Designing a minibinder against MraZ

The site considered here on MraZ, a transcriptional regulator from Mycoplasmopsis pulmonis, poses a problem of mixed chemistry. Aromatic and aliphatic side chains lie among charged residues and accessible backbone groups. A binder must cover the nonpolar surface while supplying partners for the polar atoms it takes out of water.

Target sequence: MALYGNFERSLDPKNRLSLPAKFKTELGSNFYLSVLLDGVVEIRNSEEFENEAHKFKTMNVLDKNARDFARLFFQRTVEVEADKQGRFVLPKHILEKASIQKDVVLVGMGDKVELWSKAKYDSFQDSIDDEKIENIAFKLKESGVEF

Starting 94-residue binder: SSEEEKLQAMFQEIANSLAENKAYEKAKTGEELFEIFKQFAKEKGYELKPPEEMTEEEKDIFALVLLQYLPVSKAYMLFKFLIEYEELERRRRQ

Here is the predicted structure of the unmutated complex.
């Protein structure tokens, strides 16, 4: 799956969001929303949801940390269905965890769509400058990453 | 613990049998899937506890075993039914 591009959208009065046409094709009518870390919503179709969960296949069932993580993963995930127009309802708990009121940005990340509040997205983009990027690149080189 | 090992082994035996037969494919809800699991458990000589009698530890062991034997969408469906069972039953009674 190849999900790319940035798209600005606004929730309607019923807290529904319209998917860009490109994303509708790749996500289908049923897909999964997750909010695990940092308040960014992750949207995956069934195939990518299966791929994301593959890491559980090799976990030790007798490890309580593995069980706790699996419980959190499923508790923080919801399946949604898009209507005929490609709109889906964002559940209230997702909106709250993501600090979404109205304006959002949909970001294609290849194998998922990230859904950000517009404010959070703009703030993140404003906090990035060339000096910070160079420092990040330096730290990655220290850990063995080349780019 | 020995009890956790016994639970794991039981759930794995039932889940493996259910997966080999692909019996999960017909289930459209977590409740339907749980009933199928109970049927396979009975055939193996086990009596699977109803959800309200399972401890959270038992549910979590069950959930990880399901993730290892079933498609994640089916594991998700059943796990949500188990952890939300009390709330679902409360709504039905009202």
């Amino acid at each position: 799956m190849a999900l790319y591009g940035n798209f600005e959208r606004s929730l309607d009065p019923k807290n529904r969001l319209s998917l860009p046409a490109k994303f509708k094709t790749e996500l289908g009518s049923n897909f999964y929303l997750s909010v695990l870390l940092d308040g960014v919503v992750e949207i995956r179709n069934s195939e990518e949801f299966e791929n994301e969960a593959h890491k559980f296949k090799t976990m030790n069932v007798l490890d309580k940390n593995a069980r706790d993580f699996a419980r959190l993963f499923f508790q923080r995930t919801v399946e949604v269905e898009a209507d005929k127009q490609g709109r889906f309802v964002l559940p209230k708990h997702i909106l709250e965890k993501a600090s979404i009121q109205k304006d959002v940005v949909l970001v294609g990340m290849g194998d998922k769509v990230e859904l950000w509040s517009k404010a959070k997205y703009d703030s993140f983009q404003d906090s990035i400058d060339d000096e910070k990027i160079e420092n990040i690149a330096f730290k990655l080189k220290e850990s063995g990453v080349e780019f | 613990s020995s009890e956790e090992e016994k639970l794991q082994a039981m759930f794995q035996e039932i889940a493996n049998s259910l997966a080999e037969n692909k019996a999960y494919e017909k289930a459209k809800t977590g409740e339907e899937l749980f009933e199928i699991f109970k049927q396979f458990a009975k055939e193996k000589g086990y009596e699977l506890k109803p959800p309200e009698e399972m401890t959270e530890e038992e549910k979590d062991i069950f959930a990880l075993v399901l993730l290892q034997y079933l498609p994640v969408s089916k594991a998700y469906m059943l796990f949500k039914f188990l952890i939300e069972y009390e709330e679902l039953e409360r709504r039905r009674r009202q």

At the start, binder helix 3 lies against target F56, the loop around V61, and R67 and R71. Helix 4 covers target F49, E50 and F74, while helix 1 reaches V61, L62 and R67. Each variant is made from, and compared with, the best design so far, called the working design. All substitutions are in the binder. Nothing here was measured by experiment; structures and binding effects alike are computational predictions.

Variant 1. Q68Y is predicted to bind worse. The glutamine on helix 3 hydrogen-bonds to the backbone of target F56 and M59 and rests against K57. Tyrosine makes neither bond and only grazes K57, and binder L64 and L67 also lose contacts. A flexible amide probably suits these backbone groups better than a rigid ring does. Q68 stays.

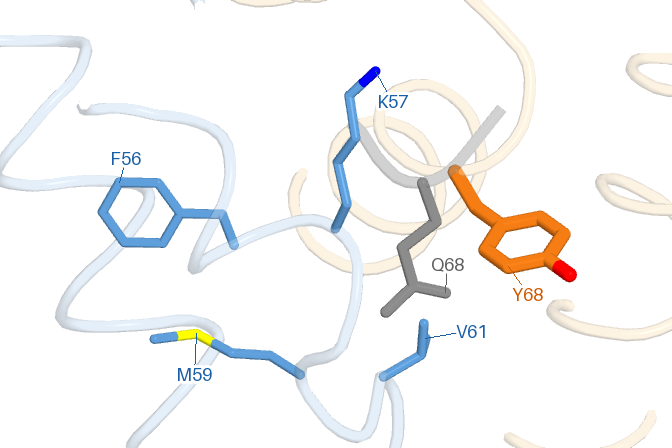
Q68Y near target F56, K57, M59 and V61, with the old side chain gray, the new one orange and target residues blue. These views use one predicted model apiece and draw its polar contacts as dashes; the description keeps to bonds found in a majority of the models.

Variant 2. V72I leaves predicted affinity about the same. On helix 4, valine touches target F49, E50 and A53, and its backbone hydrogen-bonds to E50. Isoleucine preserves all this and also reaches target E52 and F73. The wider contact brings no evident benefit, so the working design is unchanged.

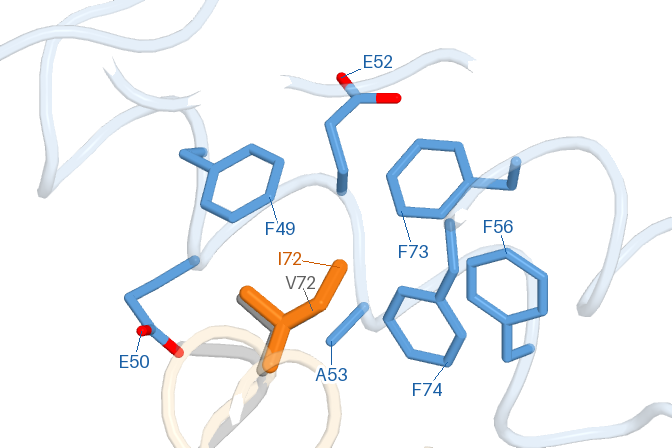
V72I with target F49, E50, E52, A53 and F73.

Variant 3. With L64Y, predicted affinity decreases. This helix 3 leucine sits among target F56, V61, A66 and R67. Tyrosine extends to M59 and A70 and hydrogen-bonds to the F56 backbone, but binder Q68 loses its own bond there, and binder L67 loses its backbone bond to target K57. A hydroxyl may be awkward to accommodate in this largely nonpolar site. Leucine is retained.

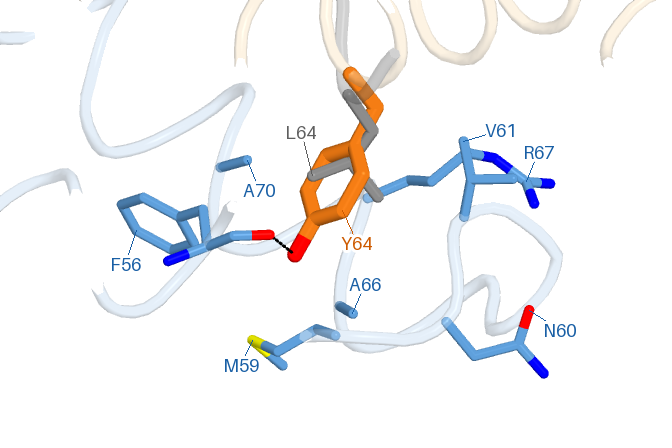
L64Y among target F56, M59, V61, A66, R67 and A70.

Variant 4. Q68Y with F79M is a much poorer predicted binder and is discarded. Tyrosine again forfeits the glutamine's hydrogen bonds. On helix 4, F79 lies against target R71 and F74, whereas methionine keeps only F74. Because the penalty exceeds that of Q68Y alone, F79M probably adds a cost, perhaps by removing a flat ring from beside the arginine.

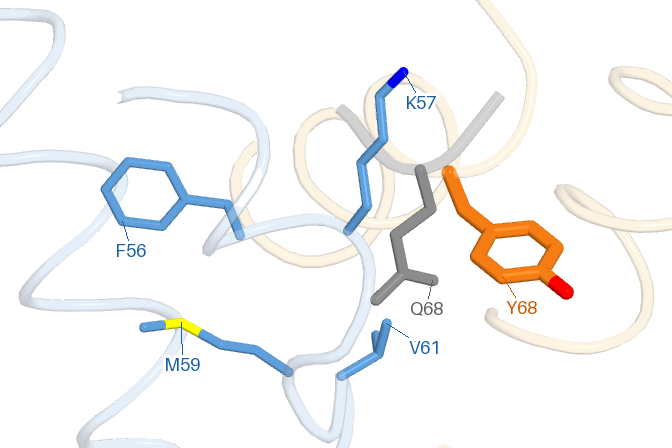
Q68Y, from the pair with F79M, near target F56, K57, M59 and V61.

Variant 5. L67V is predicted to bind better and becomes the working design. Like leucine, valine on helix 3 contacts target F56 and F74 and makes a backbone hydrogen bond to K57. The unchanged contacts do not explain the gain. One possibility is that the shorter side chain fits against these aromatic rings with less strain.

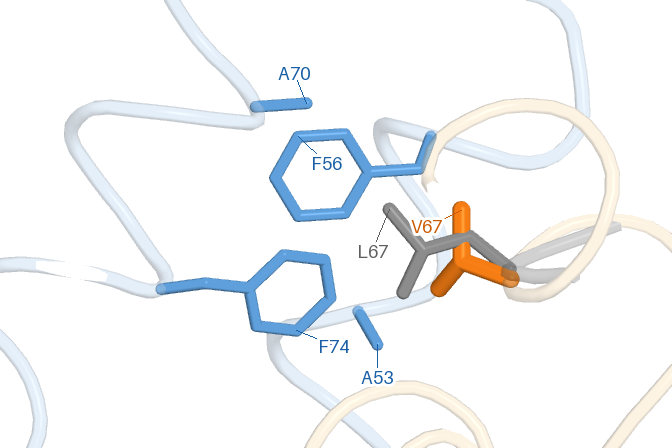
L67V beside target A53, F56, A70 and F74.

Variant 6. Predicted affinity increases with V72A and I83E, and both are carried forward. Alanine gives up contact with target A53 and F74 but retains F49, E50 and the backbone bond to E50. Further along helix 4, I83 skims target R71 and Q75, and glutamate skims only Q75. Meanwhile, binder Y76 gains contact with target E79, and binder F79 with target Q75. The helix may settle more comfortably, but neither substitution can be credited separately.

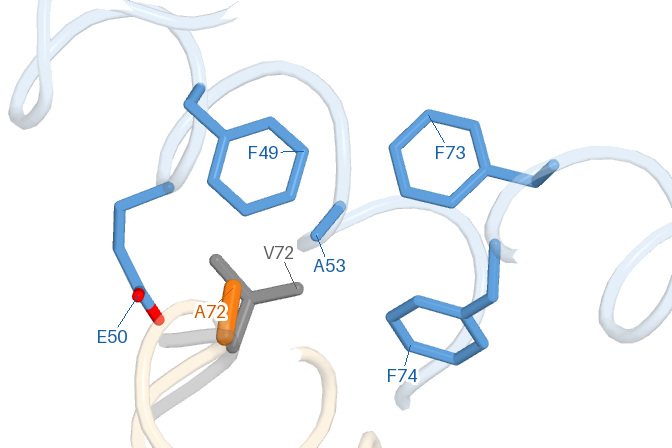
V72A with target F49, E50, A53, F73 and F74.

Variant 7. E5Y with E83T makes no appreciable difference to predicted binding, and neither is adopted. On helix 1, E5 rests against target L62, which tyrosine only brushes. Threonine at 83 trades a marginal contact with target Q75 for one with R71. Both positions seem peripheral, although opposing effects could cancel.

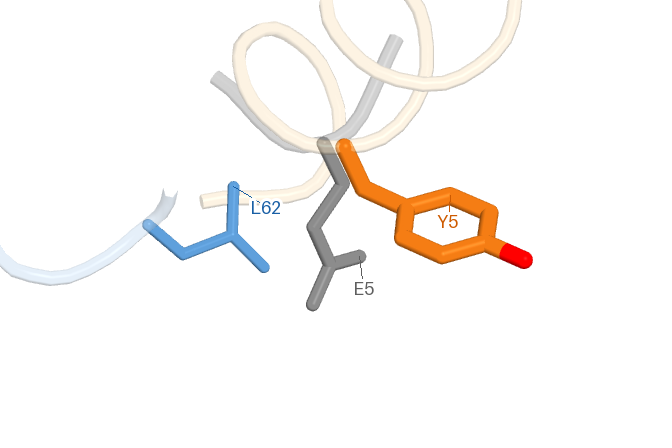
E5Y beside target L62.

Variant 8. F79Y is an equally good predicted binder, or nearly so. In the working design, phenylalanine contacts target F74 and Q75; tyrosine keeps F74 and exchanges Q75 for A70 and R71. The shared aromatic ring plausibly does the useful work, with the hydroxyl merely tolerated. F79 remains.

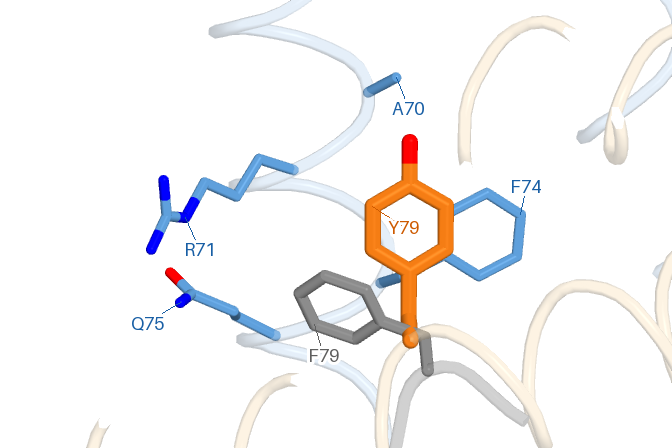
F79Y with target A70, R71, F74 and Q75.

Variant 9. E57W with V67W is predicted to bind much worse, so both are dropped. Tryptophan at 57, on helix 3, removes a salt bridge to target R67. Tryptophan at 67 spreads beyond valine's partners to target A53, A70 and F73 and hydrogen-bonds to the A53 backbone. However, binder L64 loses its contact with target F56, and binder Q68 its bond to that residue. Crowding and the lost charge pair could both contribute.

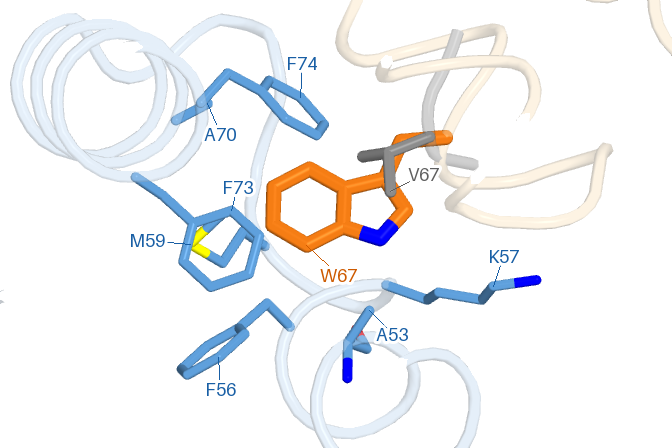
V67W among target A53, F56, K57, A70, F73 and F74.

Variant 10. Predicted affinity decreases sharply with V67W and S73W, and this pair is also set aside. Position 73 on helix 4 has only glancing contact with target Y32, F49 and E50, as either serine or tryptophan. W67 lacks valine's backbone bond to target K57, and binder L64 and Q68 again lose their interactions with target F56. The repeated disturbance suggests that the indole at 67 is too bulky, though it is never tested alone.

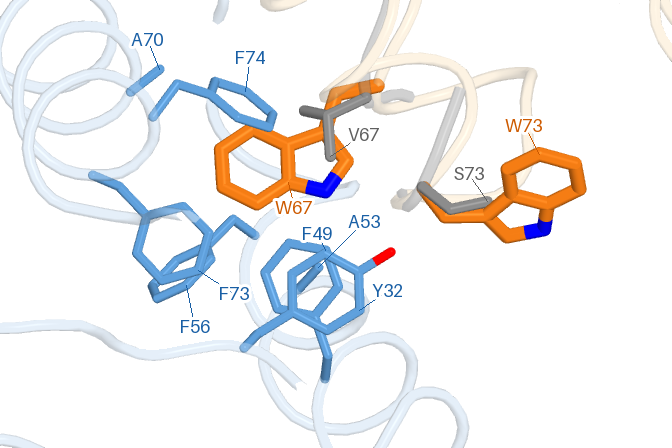
V67W and S73W with target Y32, F49, A53, F56, A70, F73 and F74.

Variant 11. E56D with A72N gives a far poorer predicted binder and is not kept. On helix 3, aspartate forms a salt bridge with target R71, which E56 now hardly reaches. Asparagine retains alanine's contacts and adds target A53 and a hydrogen bond to the F49 backbone. These apparent gains do not account for the result. Stripping water from the amide may be costly, and both new residues favor helices less than those they replace.

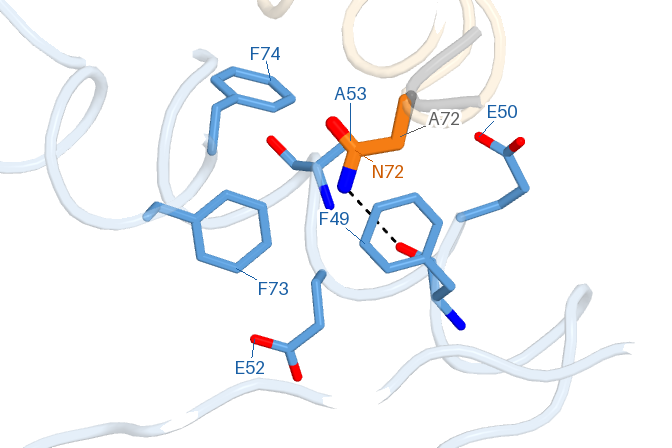
A72N near target F49, E50, A53 and F73.

Variant 12. Q12W with Q68V is predicted to bind far worse, leaving the working design as it is. Position 12 on helix 1 makes no lasting target contact with either side chain. Valine at 68 touches target K57 and bonds to it through its own backbone, but cannot replace glutamine's bonds to F56 and M59. Binder I61 and V65 also lose target V61, and the salt bridge from binder E57 to target R67 disappears. The missing amide is the likelier cause.

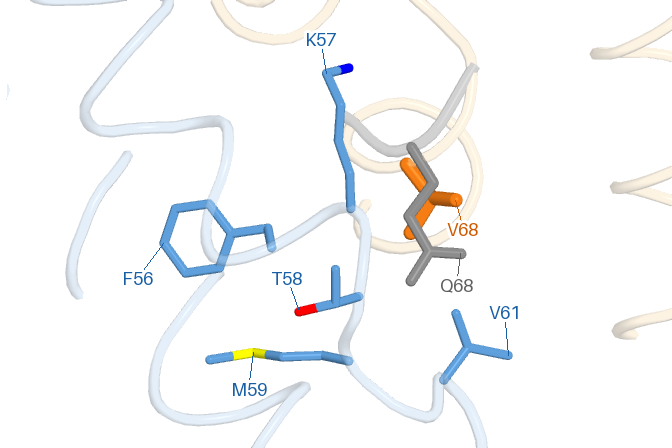
Q68V beside target F56, K57, T58, M59 and V61.

Variant 13. With E5I and L64F, predicted affinity is essentially unchanged, and neither is retained. Isoleucine preserves the contact with target L62. Phenylalanine keeps leucine's partners and adds target M59 and A70, much as tyrosine does, while binder I61 loses target V61. Unless E5I hides a penalty, a ring is acceptable at 64, which points to the hydroxyl as tyrosine's liability.

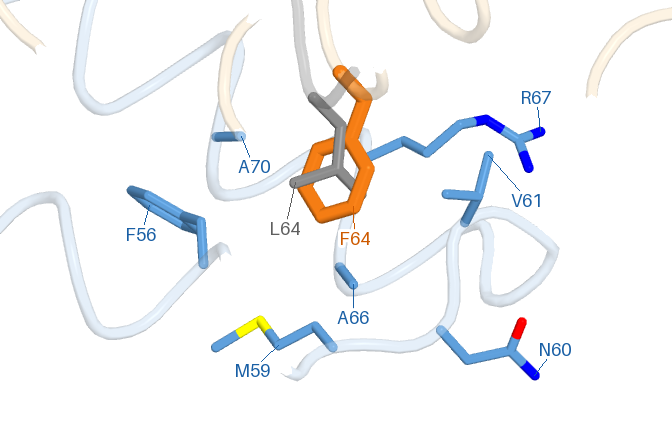
L64F among target F56, M59, V61, A66, R67 and A70.

Variant 14. I61M with A75M causes a large decrease in predicted affinity and is rejected. On helix 3, methionine contacts target V61 and R67 just as isoleucine does. On helix 4, M75 presses against target F74, which alanine only grazes. Binder V67 loses that same ring, binder Q68 loses its bond to target F56, and binder Q8 loses target L62. The longer side chains may displace their neighbors, but their individual effects are unresolved.

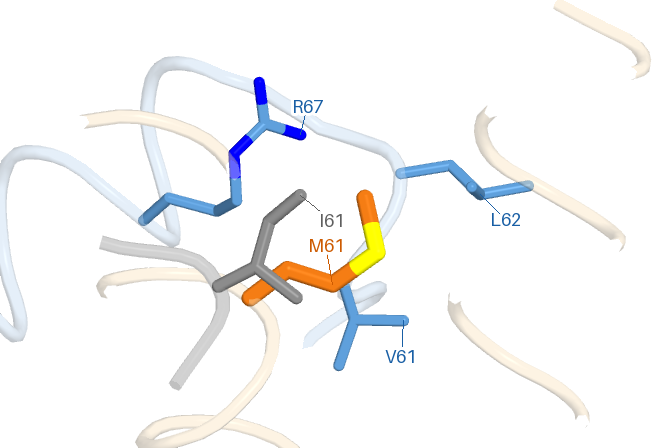
I61M near target V61, L62 and R67.

Variant 15. Q68R with F79M is predicted to bind much worse and goes no further. Arginine hydrogen-bonds to the backbone of target K57 and M59 but not F56, and binder V67 loses its backbone bond to K57. Methionine at 79 keeps target F74 while losing Q75. Arginine evidently cannot reproduce glutamine's bonding pattern, although the missing ring at 79 may share the blame.

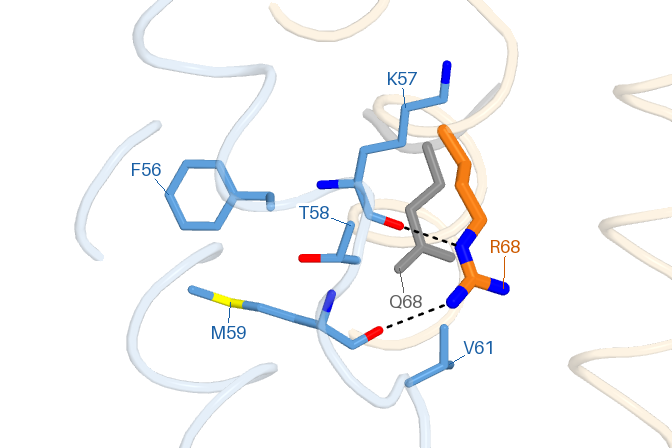
Q68R beside target F56, K57, T58, M59 and V61.

Variant 16. E56P with A63F is a better predicted binder and becomes the working design. Proline gives up only a marginal contact with target R71. On the same helix, A63 has no persistent target contact, whereas phenylalanine reaches target A70 and F74. Covering this nonpolar surface is an attractive explanation, but proline may also help by restraining the backbone near the start of helix 3.

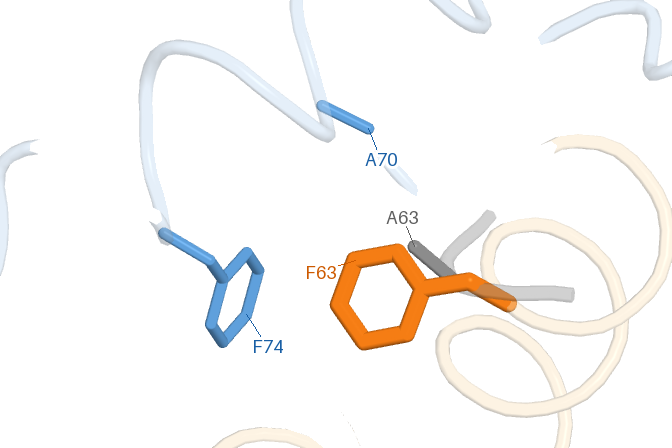
A63F with target A70 and F74.

Variant 17. Predicted affinity decreases greatly with L64W and V65W, and neither is kept. W64 leaves target F56, V61 and A66 and lies against R67, A70 and R71. W65 loses valine's contact with target V61. Helix 1 suffers too, as binder E4, E5 and Q8 lose their respective interactions with target R67, L62 and V61. Adjacent indoles probably exceed the space available beside this loop.

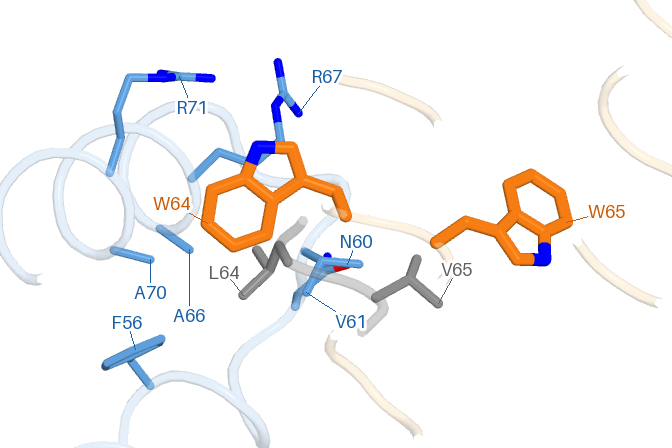
L64W and V65W with target F56, V61, A66, R67, A70 and R71.

Variant 18. L64Y with S73D is predicted to bind worse, so the working design stands. Tyrosine again reaches target M59 and A70 and bonds to the F56 backbone. Binder F63 loses target A70, and binder D60 and I61 lose close contact with target R67 and V61, respectively. Aspartate at 73 only skims target Y32 and F49. The result agrees with L64Y alone, though S73D may contribute.

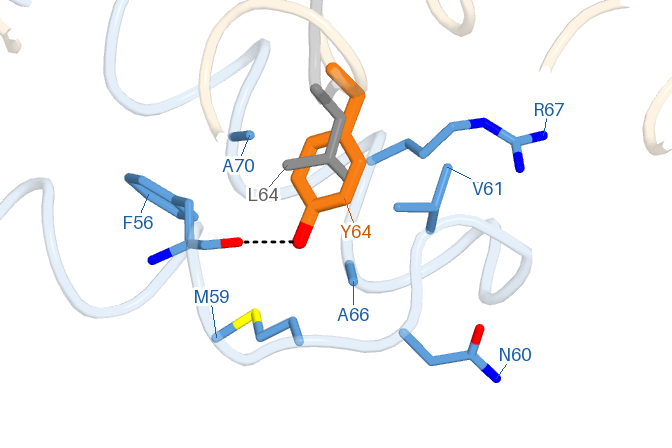
L64Y, from the pair with S73D, among target F56, M59, V61, A66, R67 and A70.

The best design is variant 16, which carries E56P, A63F, L67V, V72A and I83E. It is predicted to bind far better than the starting design, and its interface is modelled with confidence.

Final sequence: SSEEEKLQAMFQEIANSLAENKAYEKAKTGEELFEIFKQFAKEKGYELKPPEEMTPEEKDIFFLVLVQYLPASKAYMLFKFLEEYEELERRRRQ

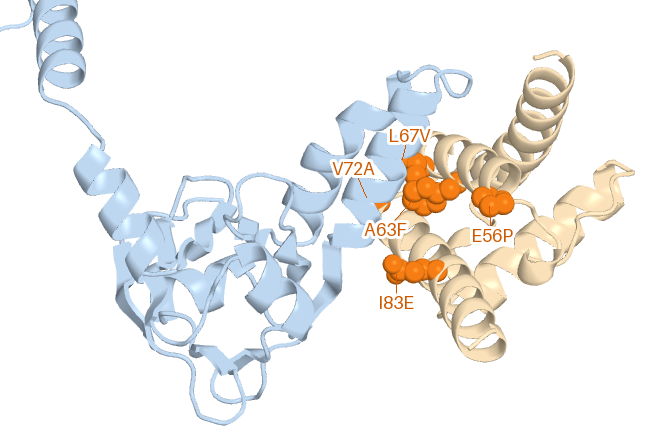
The final complex, with the target pale blue, the binder pale orange and side chains that differ from the start as orange spheres.

The predictions favor a closely fitted nonpolar core around target F56, V61, A70 and F74. On binder helix 3, this means valine at 67, leucine or possibly phenylalanine at 64, and the branched side chains of I61 and V65. Phenylalanine at 63 extends the core, although its benefit appears only together with P56. On helix 4, the predictions favor phenylalanine or tyrosine at 79, a compact nonpolar residue at 72, and, less certainly, alanine at 75.

Around this core, the favored polar partner for the backbone of target F56 and M59 is glutamine at 68. The final model also uses binder E4 and D60 to pair with target R67 and R71, and binder Y76 and K80 to bond to the target backbone between F74 and E79, though these positions are untested. The predictions argue against replacing Q68, placing tyrosine at 64, removing the ring at 79, or crowding positions 64, 65 and 67 with tryptophan. On this surface, an added contact is a poor guide to predicted affinity, especially when it disturbs the interactions next to it.